The target was a fibronectin type-III domain-containing protein from Araneus ventricosus.

Target sequence: MELPTSLSKVSQKWDSFEIEWKGPEKGWLPTFYNVKVCSKQAASDCSDHSELRNQMNFVAGQLSEFTAYDVTVQAVLQPIDVITSAKTTVFTCWYILANDSHC

Starting minibinder: DAYRRLRAGILNAIEFYREELASGRHSPAERAELERNLRFYQAFLRFIDENPGAVRRALSRADNKELLRQLRRWARARGIPLGASDQ

Predicted complex (target, then binder):
Amino acid sequence: MELPTSLSKVSQKWDSFEIEWKGPEKGWLPTFYNVKVCSKQAASDCSDHSELRNQMNFVAGQLSEFTAYDVTVQAVLQPIDVITSAKTTVFTCWYILANDSHC
Amino acid sequence: DAYRRLRAGILNAIEFYREELASGRHSPAERAELERNLRFYQAFLRFIDENPGAVRRALSRADNKELLRQLRRWARARGIPLGASDQ
Repeated sequence: MELPTSLSKVSQKWDSFEIEWKGPEKGWLPTFYNVKVCSKQAASDCSDHSELRNQMNFVAGQLSEFTAYDVTVQAVLQPIDVITSAKTTVFTCWYILANDSHC
Repeated sequence: DAYRRLRAGILNAIEFYREELASGRHSPAERAELERNLRFYQAFLRFIDENPGAVRRALSRADNKELLRQLRRWARARGIPLGASDQ
């Protein structure tokens, strides 16, 4: 089972962002994905989003503005419990810039 | 304090864009966008450090469009490019 490929930002806002990824081009499809979103400014501020099925995108909401977040997407293949992951970092802008190109 | 929160947020942005540029993971087009954003927030930081009274007044009035207009005017006077899209 290959890593989730092409993990990338679809959109970025002041209190949310959307990411997307691609499943493996060869081999078995993952049973589900897990997504973990952690603030880089407050290391204990993490959210876990488990067992996402039949989707290759995720919207993280209710986030703090002006904050960088580390995002991990894990692909899980059951019952053999093979796990692979990819990471990216996304930034939420200042709410004032919500409709600005610098968001 | 609104001023301190703004300043901390700008520093967070600068750190993020510096780290992304240092990563080496990006195409030339992606790097150009990251560099444009880094320059914007660096100029913004300099603007608020040089103009604390005006910035605090704009923040106290919640007049965020005026704050951005002042930033753009300040940057233009100094030949600092901020990007074109909302100016």

All structures and effects on binding reported here were computed, and none was measured experimentally.

## Candidate 1

The starting design, serving as the template, received N12E+L82A. In helix 1, N12 lay against target Q41 and hydrogen-bonded to the target backbone at F66, while the backbone of loop residue L82 bonded to target H102. The pair appeared to leave predicted affinity far lower. No reliable complex emerged, but glutamate lacks asparagine's hydrogen-bond donor, which may have mattered.

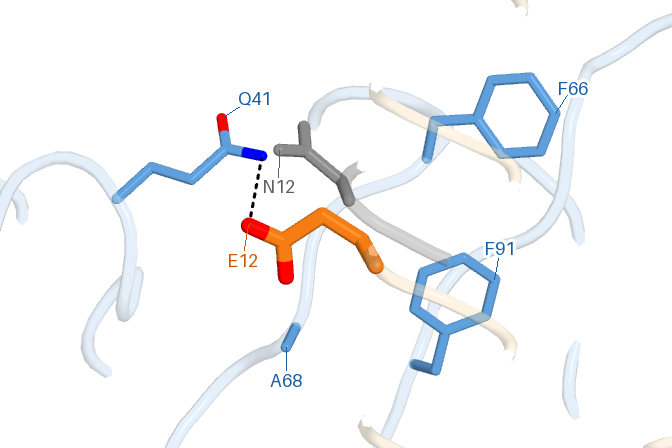
N12E near target Q41, F66, A68 and F91, with the old side chain gray, the new one orange and target residues blue. Here and below, any dashes link polar atoms that lie close in one sampled model; some don't hold up in repeat predictions, and the text doesn't count them.

## Candidate 2

E15T+A58P altered helix 1 and a loop, at positions without steady target contact. The variant was predicted to bind far better and became the template. Neither new residue engaged the target, but binder Y41, R61 and N64 gained packing against target F66, Y95 and W94, respectively. Binder E19 lost its salt bridge to target K40, and L67 left target W94. The benefit was presumably indirect, perhaps from proline stiffening the loop.

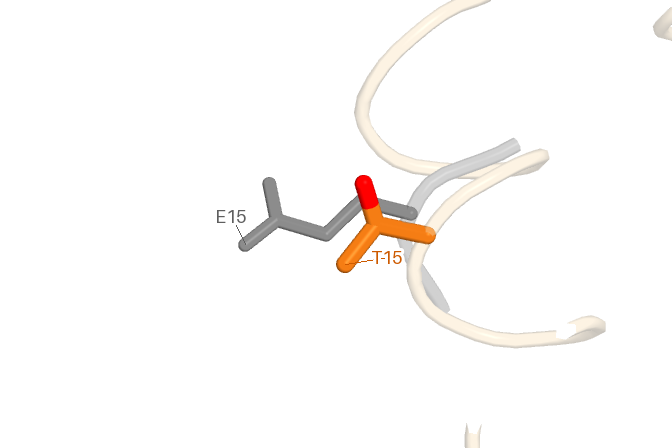
E15T, with no target residue close enough to draw.

## Candidate 3

F16L+Y41F changed two aromatic residues. F16 in helix 1 covered target T89, V90 and F91; Y41 in helix 2 touched target F66 and L97 and hydrogen-bonded to the H102 backbone. With both mutations in place, predicted binding fell sharply. The complex could not be modelled reliably. Losing either the flat ring at 16 or the hydroxyl at 41 could have been responsible.

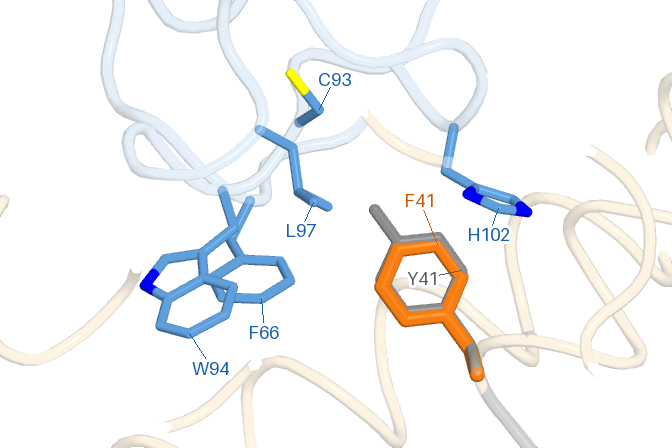
Y41F laid onto the template's pose, near target F66, W94, L97 and H102.

## Candidate 4

F44L+L82Y replaced a helix 2 residue resting on target W94 and the loop residue bonded to target H102. Predicted affinity stayed roughly where it was, and the template was retained. L44 still met W94, suggesting that a smaller hydrophobic group could serve, while Y82 made no lasting contact. New contacts from binder I10 and L59 may have offset losses at N37 and N64.

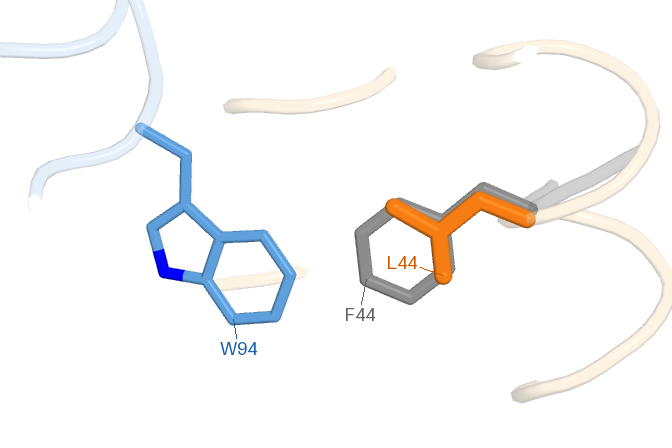
F44L beside target W94.

## Candidate 5

N64D+L71V modified helix 3. N64 touched target W94 and I96 and hydrogen-bonded to Y95, whereas L71 had no steady target contact. The variant bound better in the prediction and became the template. D64 kept those interactions and also packed against Y95. Binder I10, L67 and L68 gained contact with target F66, W94 and I96, respectively. The helix seemed to sit more snugly, though neither mutation could be credited alone.

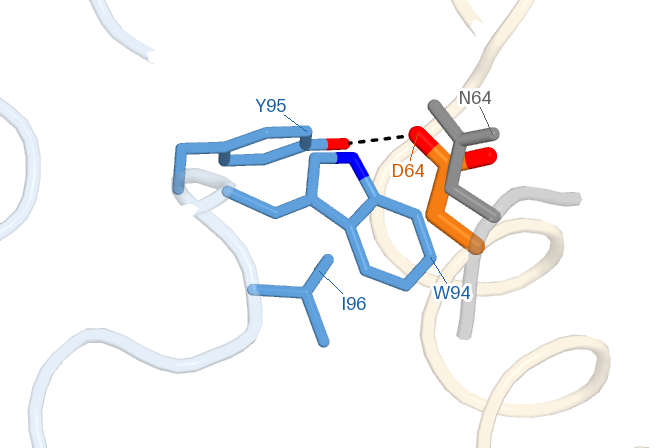
N64D beside target W94, Y95 and I96.

## Candidate 6

In G9W+D64M, the helix 1 glycine had only grazed target F66 and F91, while D64 lay along target W94 to I96 and bonded to Y95. With this pair in place, computed binding dropped steeply. No dependable pose was found. Tryptophan may have crowded the target's aromatic residues, and methionine could not replace aspartate as a strong hydrogen-bond acceptor.

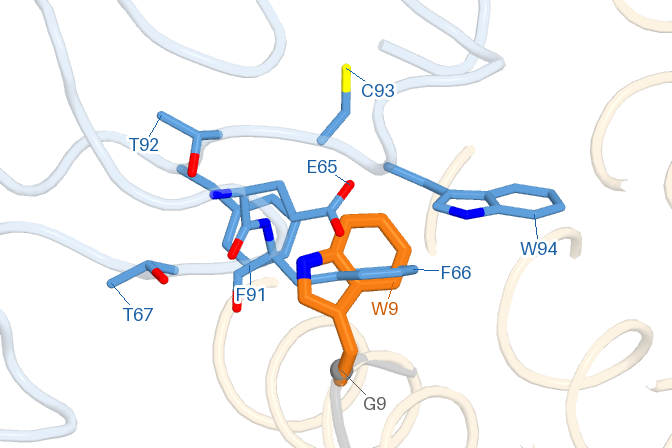
G9W laid onto the template's pose, near target F66, F91 and W94.

## Candidate 7

R61F+L82F introduced rings at R61 in helix 3, which lay on target Y95, and at L82, bonded to target H102. The mutations appeared to leave predicted affinity lower. F61 met target I96 instead, and F82 kept the backbone bond. Binder I10 and L67 lost target F66 and W94, respectively, suggesting a shift that loosened hydrophobic packing.

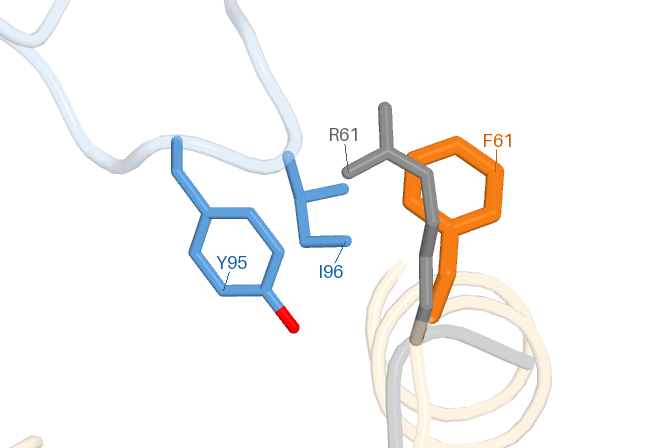
R61F beside target Y95 and I96.

## Candidate 8

L6H+L82F paired the same loop mutation with one in helix 1, where L6 spanned target F66 and W94. The variant was predicted to bind far worse. H6 reached only W94, F82 disengaged, and binder I10 moved from F66 to W94. Binder N12 and N37 also lost packing. Polar histidine was probably a poor substitute for leucine between the target's aromatic rings, although F82 may have contributed.

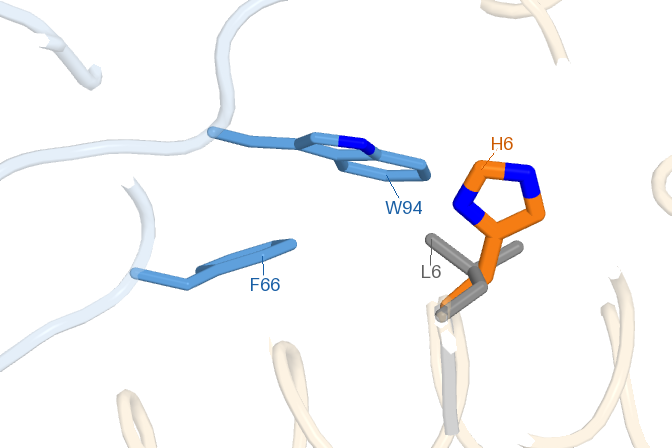
L6H beside target F66 and W94.

## Candidate 9

F16S+K65E removed the ring covering target T89 to F91 and reversed the charge of a helix 3 residue lying on target I96. With these in place, modelled binding fell. S16 retained only F91, and E65 scarcely reached I96. Binder L6 lost target W94, and R72 lost its bond to target H102. Reduced nonpolar coverage at both mutated sites was a plausible cause.

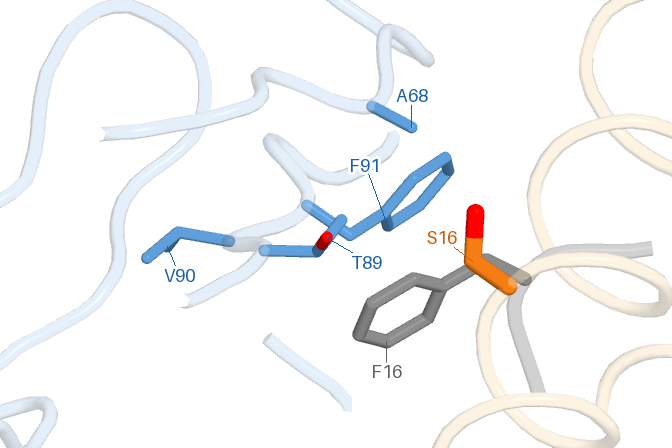
F16S near target A68, T89, V90 and F91.

## Candidate 10

F16I+S85N changed the same ring, along with a loop serine hydrogen-bonded to target S101. Predicted affinity came out far lower. No trustworthy pose was obtained. Branched isoleucine may have fitted the target strand poorly, but the smaller serine had fared less badly there, so size alone was no explanation and S85N may have shared the cost.

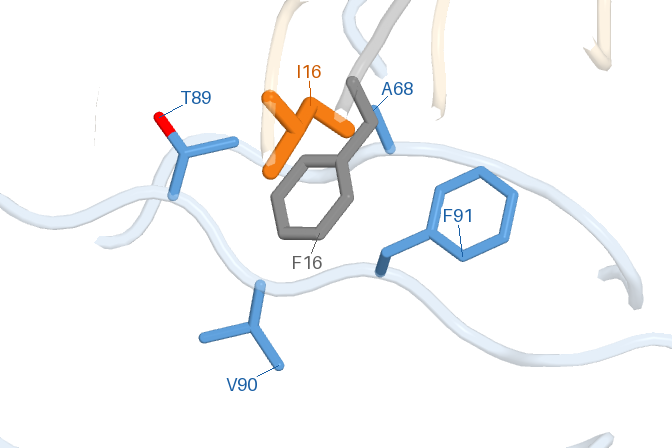
F16I near target A68, T89, V90 and F91.

## Candidate 11

F44N+L68I altered F44, on target W94, and L68 in helix 3, which touched target W94, I96 and L97. The variant was expected to bind worse. N44 hardly met W94, I68 no longer reached L97, and binder Y41 lost its bond to target H102. Together with the tolerance of leucine at 44, this suggested that the patch needed nonpolar side chains of sufficient reach.

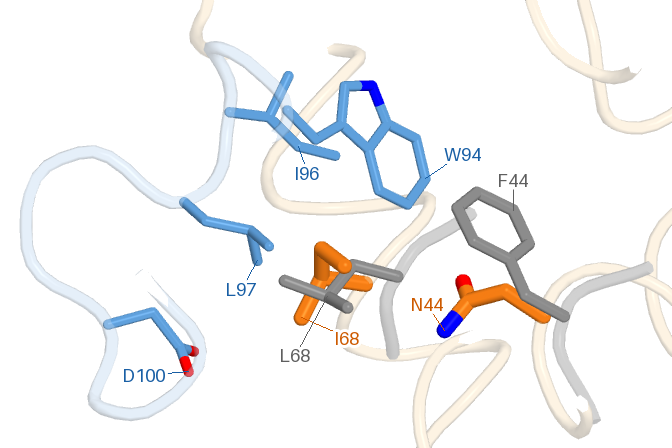
L68I+F44N near target W94, I96, L97 and D100.

## Candidate 12

G9V+F40K changed the glycine skimming target F66 and F91 and a helix 2 ring packed against target L97 and H102. With both in place, predicted binding fell heavily. The binder found no convincing placement. Valine may have been too bulky at 9, or lysine may have brought an unwelcome charge against L97.

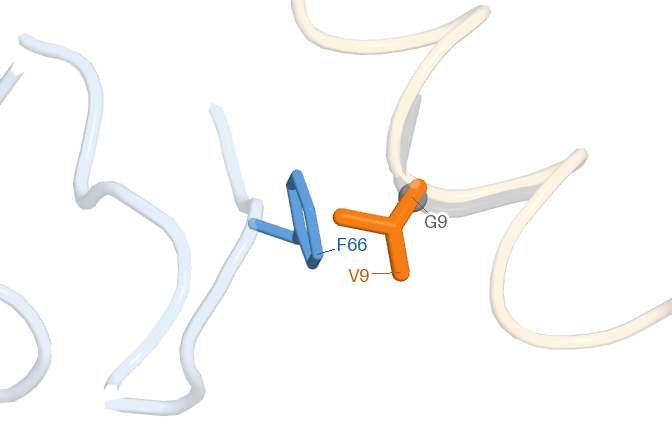
G9V laid onto the template's pose, beside target F66.

## Candidate 13

N12Q+E19G lengthened the amide bonded to the target's F66 backbone and removed a helix 1 glutamate that only brushed target K40. The pair seemed to leave computed affinity far lower. Binder Q12 still touched target Q41 but lacked the hydrogen bond, and G19 made no steady contact. Binder Y41 also lost its bond to target H102. Both replacements of N12 were longer, suggesting that reach mattered, though glycine could also have weakened the helix.

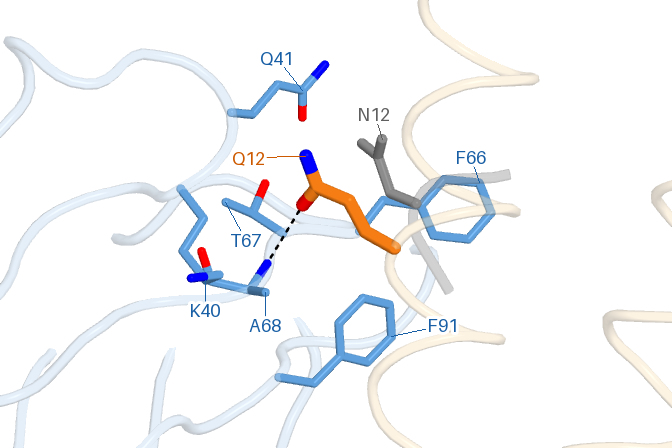
N12Q near target K40, Q41, F66 and A68.

## Candidate 14

L11E+L59P replaced leucines in helix 1 and the loop before helix 3, neither in steady contact with the target. The variant was predicted to bind better and became the template. Neither new residue engaged the target, and the contacts did not explain the gain. A further proline may have helped hold the loop in shape.

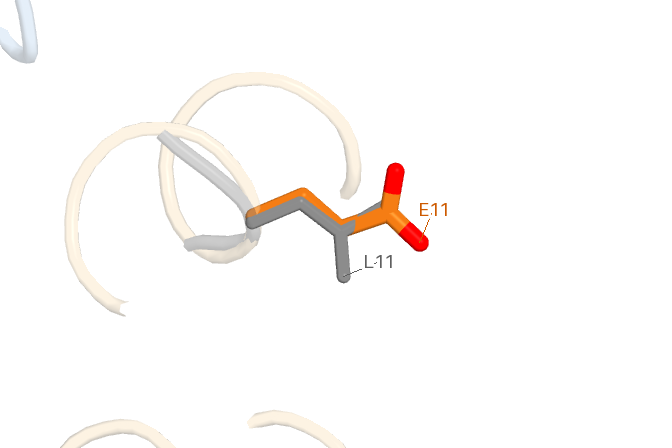
L11E, with no target residue close enough to draw.

## Candidate 15

G9Q+L67F enlarged the glycine near target F66 and F91 and a helix 3 leucine resting on target W94. With these in place, modelled binding declined steeply. F67 kept W94. Q9 packed against target Q41 and F66 and bonded to the F66 backbone, while binder N12 lost that bond and its Q41 contact. Glutamine thus seemed to displace N12, consistent with little spare room at position 9.

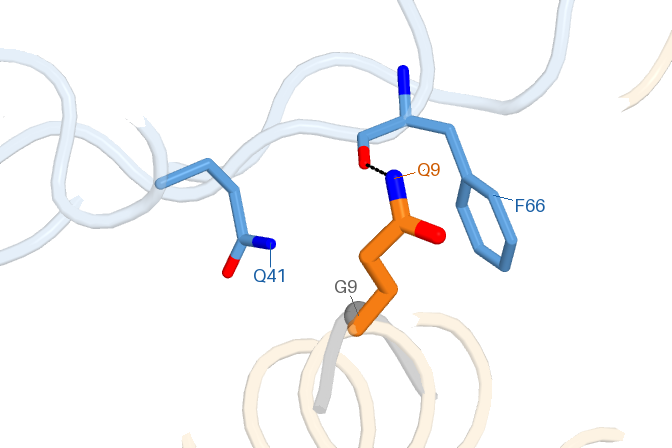
G9Q near target Q41 and F66, with the old binder laid onto the new pose.

## Candidate 16

F16W+F40M exchanged the rings lying on target T89 and F91 and on target L97 and H102, respectively. Predicted affinity was left far lower. W16 added target A68, V90 and a hydrogen bond to T89, and M40 kept its partners. However, binder N12 lost target Q41, N37 lost target H102, and Y41 lost its bond to H102. The local gains apparently came at the expense of the wider fit.

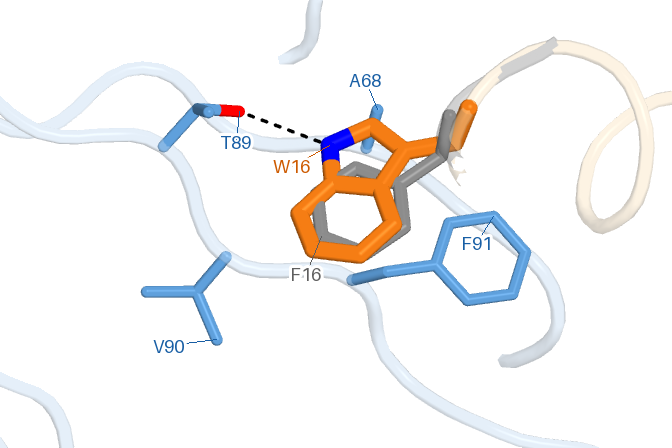
F16W near target A68, T89, V90 and F91.

## Candidate 17

E20R+R72L changed E20 in helix 1, which grazed target T89, and R72 in helix 3, which formed a salt bridge with target D100 and a hydrogen bond with H102. The variant bound about equally in the prediction, and the template was retained. R20 bonded to the T89 backbone, while L72 made only glancing contact with H102. The gain and loss may have cancelled, or both sites may have mattered little.

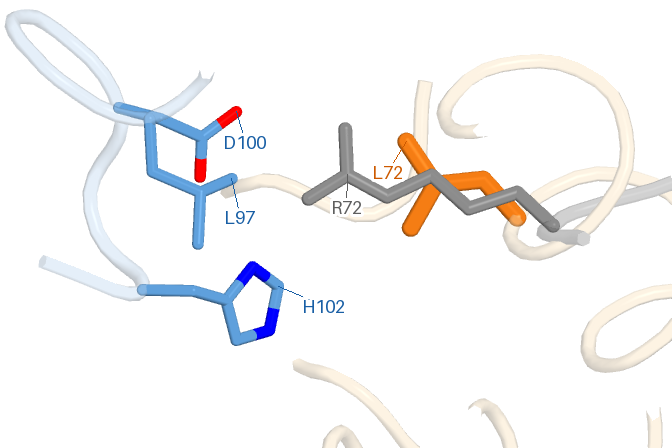
R72L near target L97, D100 and H102.

## Final design and target preferences

The best design was candidate 14, carrying L11E+E15T+A58P+L59P+N64D+L71V. It was predicted to bind far better than the start, with a confidently modelled interface.

Final sequence: DAYRRLRAGIENAITFYREELASGRHSPAERAELERNLRFYQAFLRFIDENPGAVRRPPSRADDKELLRQVRRWARARGIPLGASDQ

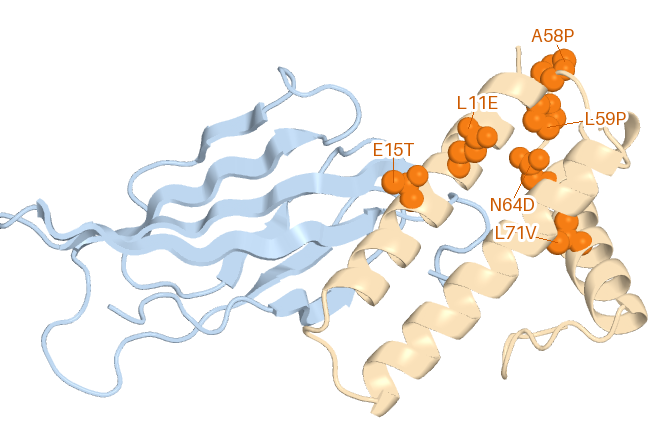
The final complex, with the target pale blue, the binder pale orange and side chains differing from the start as orange spheres.

Because mutations came in pairs, preferences at individual positions remained inferences. The predictions favored hydrophobic coverage of target F66 and W94 to L97, supplied by binder L6, I10, F40, Y41, F44, L67 and L68, with leucine tolerated at 44. R61 and K65 added packing along target Y95 and I96. At target T89 and F91, they favored phenylalanine at binder position 16, with A13 alongside, and glycine at nearby position 9.

The favored polar groups were asparagine at 12 for the target's F66 backbone, tyrosine at 41 for the H102 backbone, and aspartate at 64 for Y95. The R72 salt bridge and the L82 backbone bond appeared more negotiable. Most retained mutations, including both loop prolines, made no steady target contact.

The predictions argued against enlarging positions 9 or 12, replacing F16, placing polar residues at 6, 40 or 44, and gaining local contacts at the cost of the existing hydrogen bonds from N12 and Y41.